# Substitutions in a nanobody against a SiaC family protein

The site studied here posed a mixed chemical problem. Its helices placed hydrophobic side chains beside acidic ones, and a neighboring loop offered polar backbone, so a binder had to cover nonpolar surface without leaving charged or polar groups unpaired. The target was a SiaC family regulatory phosphoprotein domain-containing protein from Cytophagales, possibly a single domain of it, and the binder was a 118-residue nanobody. All structures and binding effects were computational predictions, with no experimental measurements behind them.

Target sequence: MISAINYSINPAIVSLLADQFIEPTLNTPYVKYEKRSNYLVIKGTSTRDNMDHFYDRVMGEFKRNIKSKNTGVLHLNFKTFNTSTAKVLFDLFRYLRDAQYAGQRVAIQWDVYDSEPEMVDTARDFAELFDLKIKIK

Starting nanobody: EVQLVESGGGLVQPGGSLRLSCAASGYTELIAIMGWYRQAPGKGREFVAAITYRGRTEYADSVKGRFTISRDNSKNTVYLQMNSLRAEDTAVYYCAARTLASSTLPYWGQGTQVTVSS

Structure prediction before any mutation:
Amino acid sequence: MISAINYSINPAIVSLLADQFIEPTLNTPYVKYEKRSNYLVIKGTSTRDNMDHFYDRVMGEFKRNIKSKNTGVLHLNFKTFNTSTAKVLFDLFRYLRDAQYAGQRVAIQWDVYDSEPEMVDTARDFAELFDLKIKIK
Amino acid sequence: EVQLVESGGGLVQPGGSLRLSCAASGYTELIAIMGWYRQAPGKGREFVAAITYRGRTEYADSVKGRFTISRDNSKNTVYLQMNSLRAEDTAVYYCAARTLASSTLPYWGQGTQVTVSS
């Protein structure tokens, strides 16, 4: 397959930096991961099929560094996301709950687009389900 | 996807009781809230009761003290115990669920008829 030879097509590959950085597309978000501070930013639209593959590397590193650095900061600003992303977030928030119960510092901010006010309910649902404090702006 | 199937509707005399059930299937681990709405002929669909995964409940004022919502997470089933039924409770009762996915309109069941008549 000719597209398999074209290394530059995969957005996740294009954005590899000393920190992790992924450019957004129509159906995948901007991702910035600052390794030193263990600070993860996800912004935009997250609606591609199999989003677990998209997030696998950055989520694994974020989780491992919560354990090793005893802290993690998550900043979410979704325009919209699908069921595939919801499953990734479910796993992530379960991990964050367990980390907080183990005494690790977890800070979560969920910014909401003015055009998507119903995202407030979604953020509240996650906070309720996992007994986590989420700063919703 | 999530599928919702209601049961337990029927005809009951004023002052009587019914228990509605709603079984969820599919991606049920993503369900954050389940609840009940009702629609009487010629009226809009109105909220009745809701329960979160962790068991927090909310009721419409018109049913407080008479209706109790409960949830069995192991069976992915929500129940509505309706006591002291009145003629004004006559409606089609719809189960609803909201998931964690942000593109969520609620999922709806097909409805079950409750008729309160002497």

Residues are numbered sequentially along each chain, not by an antibody scheme.

In the starting model, the binder's CDR1 loop lay against target Thr83, Ala86, Lys87, Phe90 and Asp125. CDR2 met target Glu128 and Leu129, while CDR3 reached from target Asp125 and Phe126 to Met119 and the loop at Thr80 and Phe81. Each variant was compared with the parent sequence, meaning the best design up to that point.

## Variant 1: Met98

With methionine in place of Arg98 in CDR3, the nanobody was predicted to bind much more weakly. The arginine had formed a salt bridge with target Asp125, and the variant could not be placed reliably on the target. Methionine is long and flexible but uncharged, so the missing charge pair was the likely cause. Arg98 was retained.

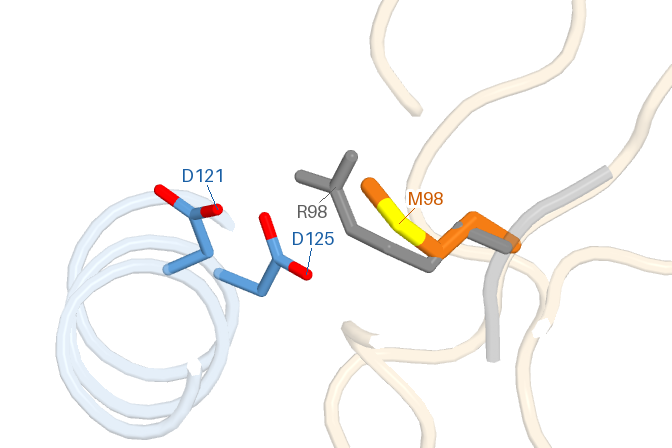
Methionine in place of Arg98, overlaid on the parent pose near target Asp121 and Asp125, with the old side chain gray, the new one orange and target residues blue. Dashes in these pictures mark polar contacts in a single prediction; the discussion ignores those that don't recur across predictions.

## Variant 2: Lys56, Ser99, Ile100 and Asp103

Lysine in place of Arg56, serine in place of Thr99, isoleucine in place of Leu100 and aspartate in place of Ser103 were together computed to be highly unfavorable. No dependable binding orientation emerged. Of the original residues, only Leu100 had been firmly engaged, against target Asp125 and Phe126. Isoleucine branches nearer the backbone and may have fitted poorly there, but its effect could not be separated from the others. None was adopted.

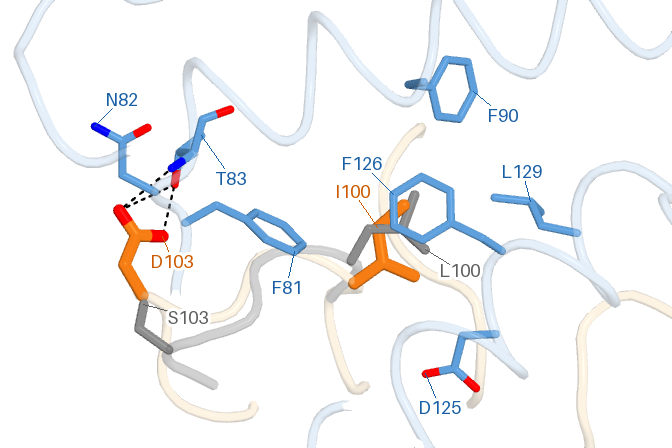
Isoleucine in place of Leu100 and aspartate in place of Ser103, with target residues including Phe81, Asn82, Asp125 and Phe126.

## Variant 3: Asp103

Aspartate in place of Ser103, on its own, was predicted to stabilize the complex. The serine had only grazed target Thr80 and Phe81. Asp103 rested against target Phe81 and Asn82 and made a backbone-to-backbone hydrogen bond with Phe81. Since that bond did not use the side chain, aspartate probably helped by settling CDR3 against the target loop. This variant became the parent sequence.

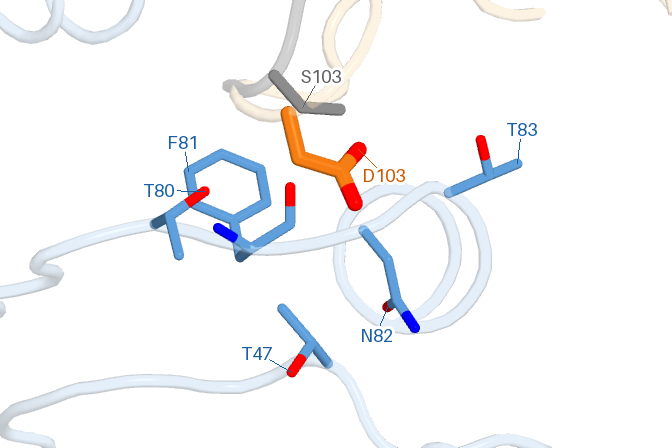
Aspartate in place of Ser103, near target Thr80, Phe81 and Asn82.

## Variant 4: Lys56 and Ser101

The variant with lysine in place of Arg56 and serine in place of Ala101 was expected to be a weaker binder. Lys56 lost the arginine's marginal contact with target Glu128, although binder Arg54 gained a salt bridge to that residue. Ala101 had lain against target Asn82 and Thr83, whereas the serine hydrogen-bonded to the backbone of Phe81 and Thr83. These apparent gains left the decline unexplained, and the parent sequence was kept.

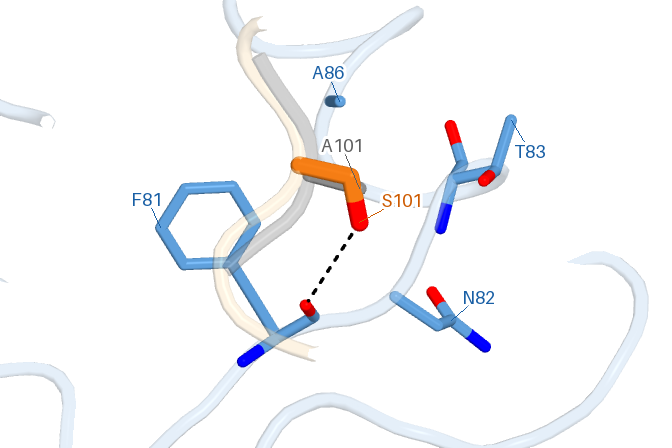
Serine in place of Ala101, near target Phe81, Asn82 and Thr83.

## Variant 5: Trp29 and Ile30

Tryptophan in place of Glu29 and isoleucine in place of Leu30, both in CDR1, were predicted to stabilize the complex greatly. The glutamate had scarcely reached target Phe90, but Trp29 spread across target Thr83, Ala86, Lys87 and Phe90. Ile30 kept the leucine's contact with Phe90 and gave up Lys87. Elsewhere, binder Arg56 gained a salt bridge with target Glu128, while binder Tyr27 and Leu100 lost contact with target Lys87 and Asp125, respectively.

A broad aromatic ring suits a surface of phenylalanine, alanine and the hydrocarbon stem of lysine. That plausibly contributed, although neither substitution was tested alone. Both were carried forward.

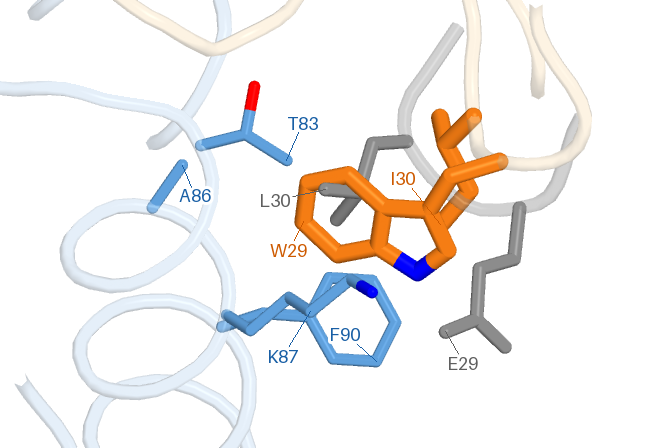
Tryptophan in place of Glu29 and isoleucine in place of Leu30, with target Thr83, Ala86, Lys87 and Phe90.

## Variant 6: Thr27, Arg53, Phe56 and Glu103

Threonine in place of Tyr27, arginine in place of Tyr53, phenylalanine in place of Arg56 and glutamate in place of Asp103 gave a nanobody expected to be a far weaker binder. Its position on the target was uncertain. Phenylalanine could not reproduce the salt bridge to target Glu128, and arginine put a charge where tyrosine had covered target Leu129. Either may have mattered, as may the longer acid at the position facing the target loop. The set was discarded.

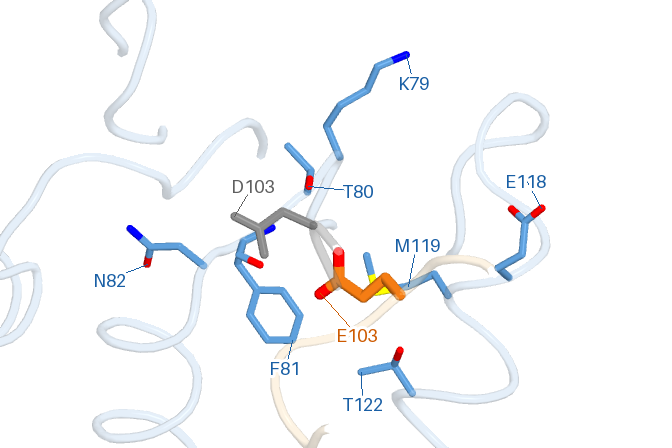
Glutamate in place of Asp103, overlaid on the parent pose near target Thr80, Phe81 and Asn82.

## Variant 7: Pro32 and Lys56

Proline in place of Ala32, paired with lysine in place of Arg56, was predicted to destabilize the complex severely. Ala32 had touched target Asp125 and Arg56 had paired with target Glu128, but the variant yielded no reliable model of the complex. Lysine keeps the charge while lacking arginine's reach and broad hydrogen-bonding group, and proline restricts the backbone. The pair did not show which difference mattered, and the parent sequence stood.

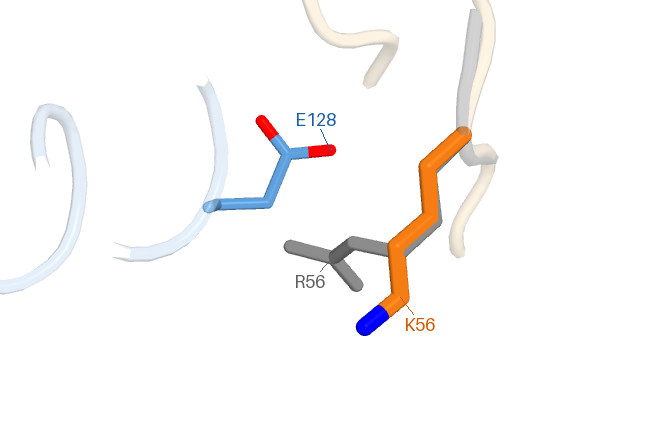
Lysine in place of Arg56, overlaid on the parent pose beside target Glu128.

## Variant 8: Ala33 and Pro105

Alanine in place of Ile33 and proline in place of Leu105 left predicted binding essentially unchanged. Neither position contacted the target consistently before or after substitution, which probably explained the tolerance. The pair was not adopted.

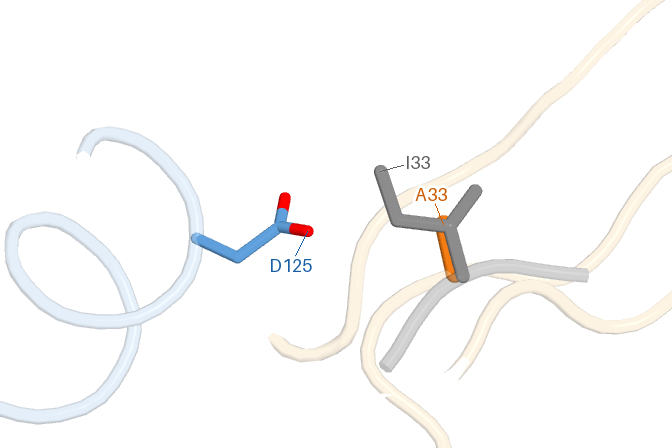
Alanine in place of Ile33, with target Asp125.

## Variant 9: Pro32, Ala33, Ser101 and Pro105

With proline in place of Ala32, alanine in place of Ile33, serine in place of Ala101 and proline in place of Leu105, the nanobody was predicted to bind more tightly. Pro32 still lay against target Asp125, which Ala33 now brushed, and Ser101 kept the alanine's contacts with target Asn82 and Thr83. Pro105 remained uninvolved, and binder Trp29 lost contact with target Thr83.

These small shifts did not explain the gain, though the prolines may have steadied their loops. Pro32 and Ser101 had each fared poorly alongside Lys56, which cast suspicion on the lysine without isolating it. All four substitutions entered the parent sequence.

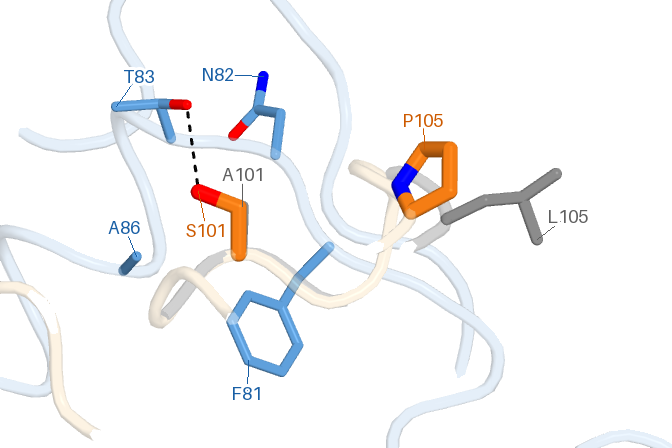
Serine in place of Ala101 and proline in place of Leu105, with target Phe81, Asn82, Thr83 and Ala86.

## Variant 10: Gly106

Glycine in place of Pro106 was computed to be about neutral. Neither residue made lasting contact with the target, and the added flexibility at this part of CDR3 seemed to matter little. Pro106 stayed.

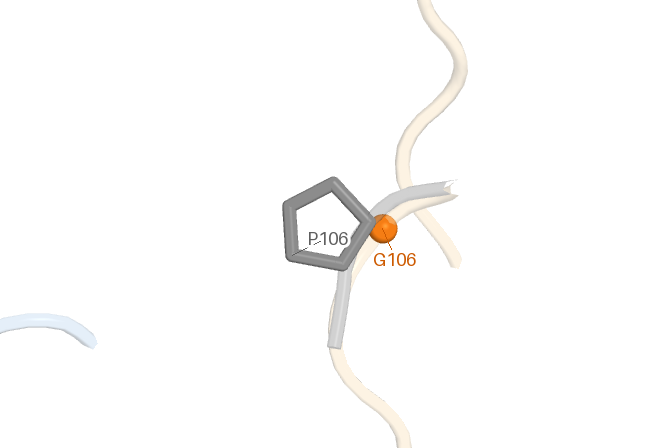
Glycine in place of Pro106, with no target residue near enough to be drawn.

## Variant 11: Pro29, Asn52, Ala101 and Leu105

Proline in place of Trp29, asparagine in place of Thr52, alanine in place of Ser101 and leucine in place of Pro105 were predicted to destabilize the complex markedly. Pro29 held none of the tryptophan's contacts with target Ala86, Lys87 and Phe90. Asn52 kept the hydrogen bond to target Glu128 but not the packing, and contacts at positions 101 and 105 were unchanged. Binder Arg54 and Arg98 also stopped packing against target Leu129 and Asp121, respectively. Loss of the aromatic cover was the most plausible cause, though unproven. The variant was set aside.

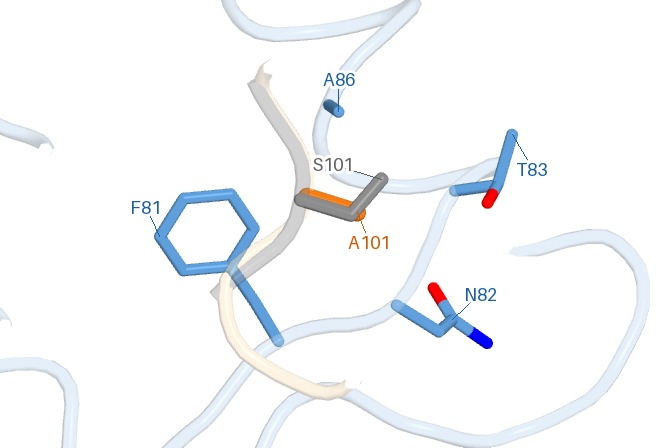
Alanine in place of Ser101, near target Phe81, Asn82 and Thr83.

## Variant 12: Tyr56, Gln98, Glu102 and Gln103

Tyrosine in place of Arg56, glutamine in place of Arg98, glutamate in place of Ser102 and glutamine in place of Asp103 were computed to be strongly unfavorable, with no well-defined complex. The substitutions removed the positive partners of target Glu128 and Asp125. They also put a larger, charged residue where Ser102 had hydrogen-bonded to target Thr80 and Phe81 and nestled against Met119. Any of these could have contributed, and none was retained.

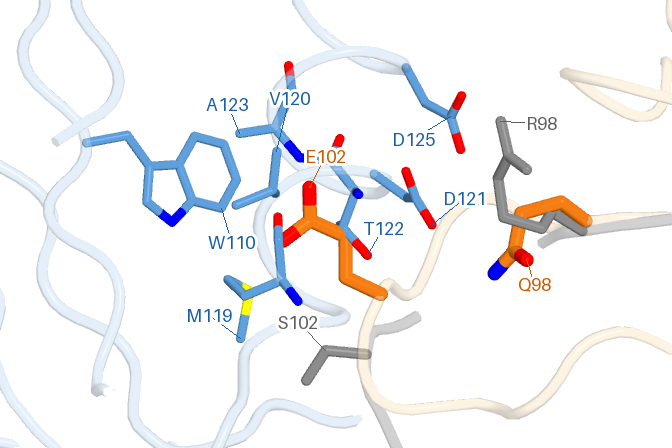
Glutamate in place of Ser102 and glutamine in place of Arg98, overlaid on the parent pose near target Met119, Asp121 and Asp125.

## Variant 13: Leu29, Asn52, Arg53 and Lys56

A much weaker binder was expected from leucine in place of Trp29, asparagine in place of Thr52, arginine in place of Tyr53 and lysine in place of Arg56. The models did not settle on a trustworthy pose. Leucine offered less surface to target Phe90 and its neighbors, while the CDR2 substitutions altered the residues holding target Glu128 and Leu129. Both regions may have suffered. The parent sequence remained.

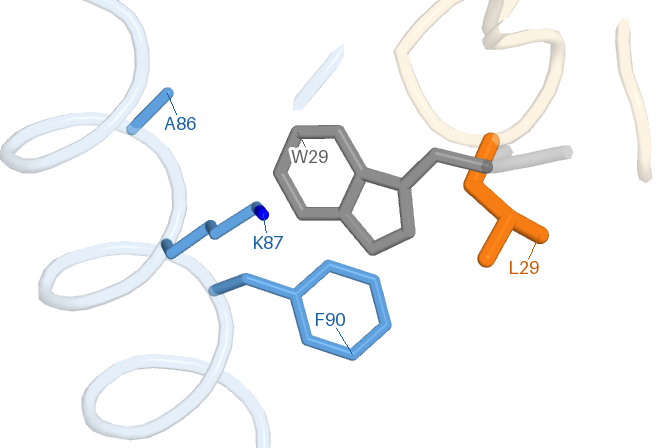
Leucine in place of Trp29, overlaid on the parent pose near target Ala86, Lys87 and Phe90.

## Variant 14: Ser33, Glu53, Gly98 and Val103

The nanobody carrying serine in place of Ala33, glutamate in place of Tyr53, glycine in place of Arg98 and valine in place of Asp103 was predicted to bind far more weakly. It could not be positioned with confidence. Glycine removed the salt bridge to target Asp125, which variant 1 suggested could be enough. Glu53 also brought negative charge to the region of target Leu129 and Glu128. The substitutions were dropped.

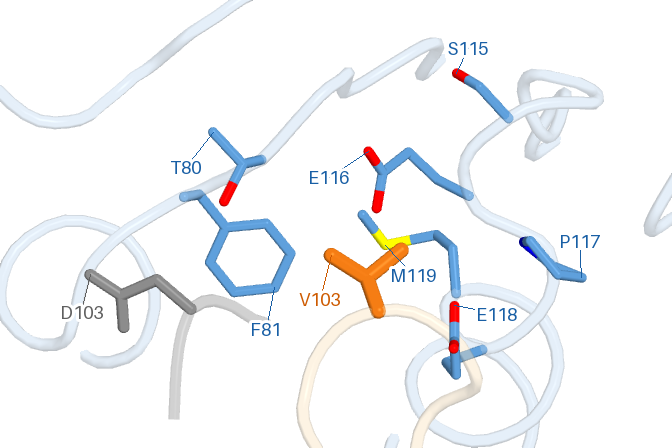
Valine in place of Asp103, overlaid on the parent pose near target Thr80, Phe81 and Met119.

## Variant 15: Tyr54 and Ile101

Tyrosine in place of Arg54 and isoleucine in place of Ser101 were computed to be very unfavorable, and no credible pose was obtained. Arg54 had hydrogen-bonded to the backbone of target Glu128 and leaned on Leu129, an arrangement that a rigid ring might not reproduce. Isoleucine may have crowded target Asn82 and Thr83, where alanine and serine had fitted. Neither substitution was isolated or kept.

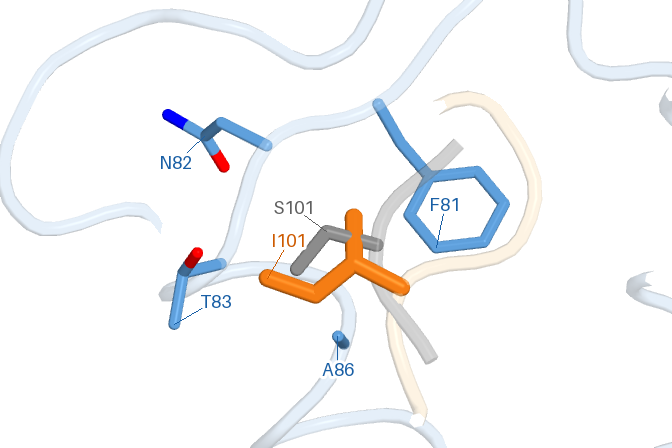
Isoleucine in place of Ser101, overlaid on the parent pose near target Phe81, Asn82 and Thr83.

## Variant 16: Tyr98

Tyrosine in place of Arg98 was predicted to destabilize the complex sharply. The arginine had lain against target Asp121 and paired with Asp125, and the variant had no reliable binding mode. Like methionine, tyrosine supplied bulk without charge, supporting the inference that this acidic patch needed a positive partner. Arg98 was retained.

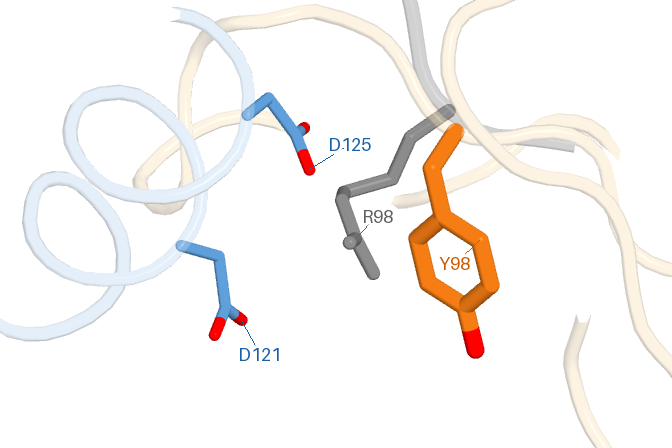
Tyrosine in place of Arg98, overlaid on the parent pose near target Asp121 and Asp125.

## The resulting design

Variant 9 was the best design overall. It differed from the start by Trp29, Ile30, Pro32, Ala33, Ser101, Asp103 and Pro105. Its interface was modelled with confidence, and it was predicted to bind much more tightly than the starting nanobody.

Final sequence: EVQLVESGGGLVQPGGSLRLSCAASGYTWIIPAMGWYRQAPGKGREFVAAITYRGRTEYADSVKGRFTISRDNSKNTVYLQMNSLRAEDTAVYYCAARTLSSDTPPYWGQGTQVTVSS

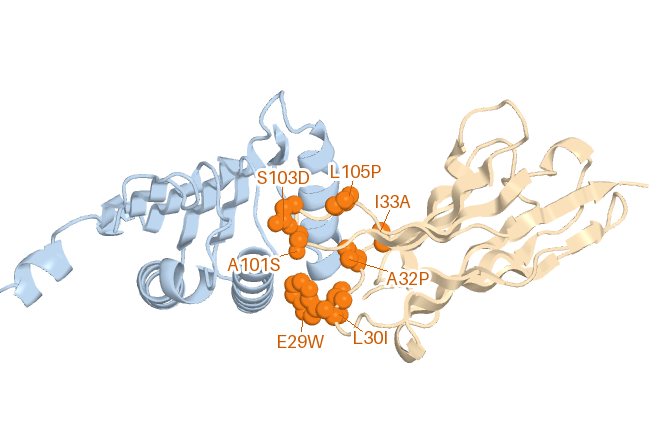
The final complex, with the target pale blue, the binder pale orange and side chains that differ from the start as orange spheres.

## What the predictions favored at this site

On the acidic surface, the predictions favored arginine at binder position 98, opposite target Asp121 and Asp125. Every variant lacking it was computed to be much worse, including both single substitutions. Around target Glu128 and Leu129, they favored keeping binder Thr52, Tyr53, Arg54 and Arg56, although these were only changed in combinations.

On the hydrophobic surface, the preferred design placed a large aromatic, Trp29, over target Ala86, Lys87 and Phe90. Aliphatic side chains completed the cover, with binder Ile30 on target Phe90 and Leu129, and binder Leu100 on target Phe126.

At the target loop from Thr80 to Asn82, the predictions favored small residues at binder positions 101 and 102 and aspartate at 103, with Ser102 and Asp103 hydrogen-bonding to the Phe81 backbone. Binder positions 33, 105 and 106 appeared more permissive.

The clearest thing to avoid was a neutral residue at binder position 98. On less direct evidence, the predictions also disfavored replacing Arg56, even with lysine, shrinking Trp29, putting a charge at position 53, or adding bulk at positions 101 and 102.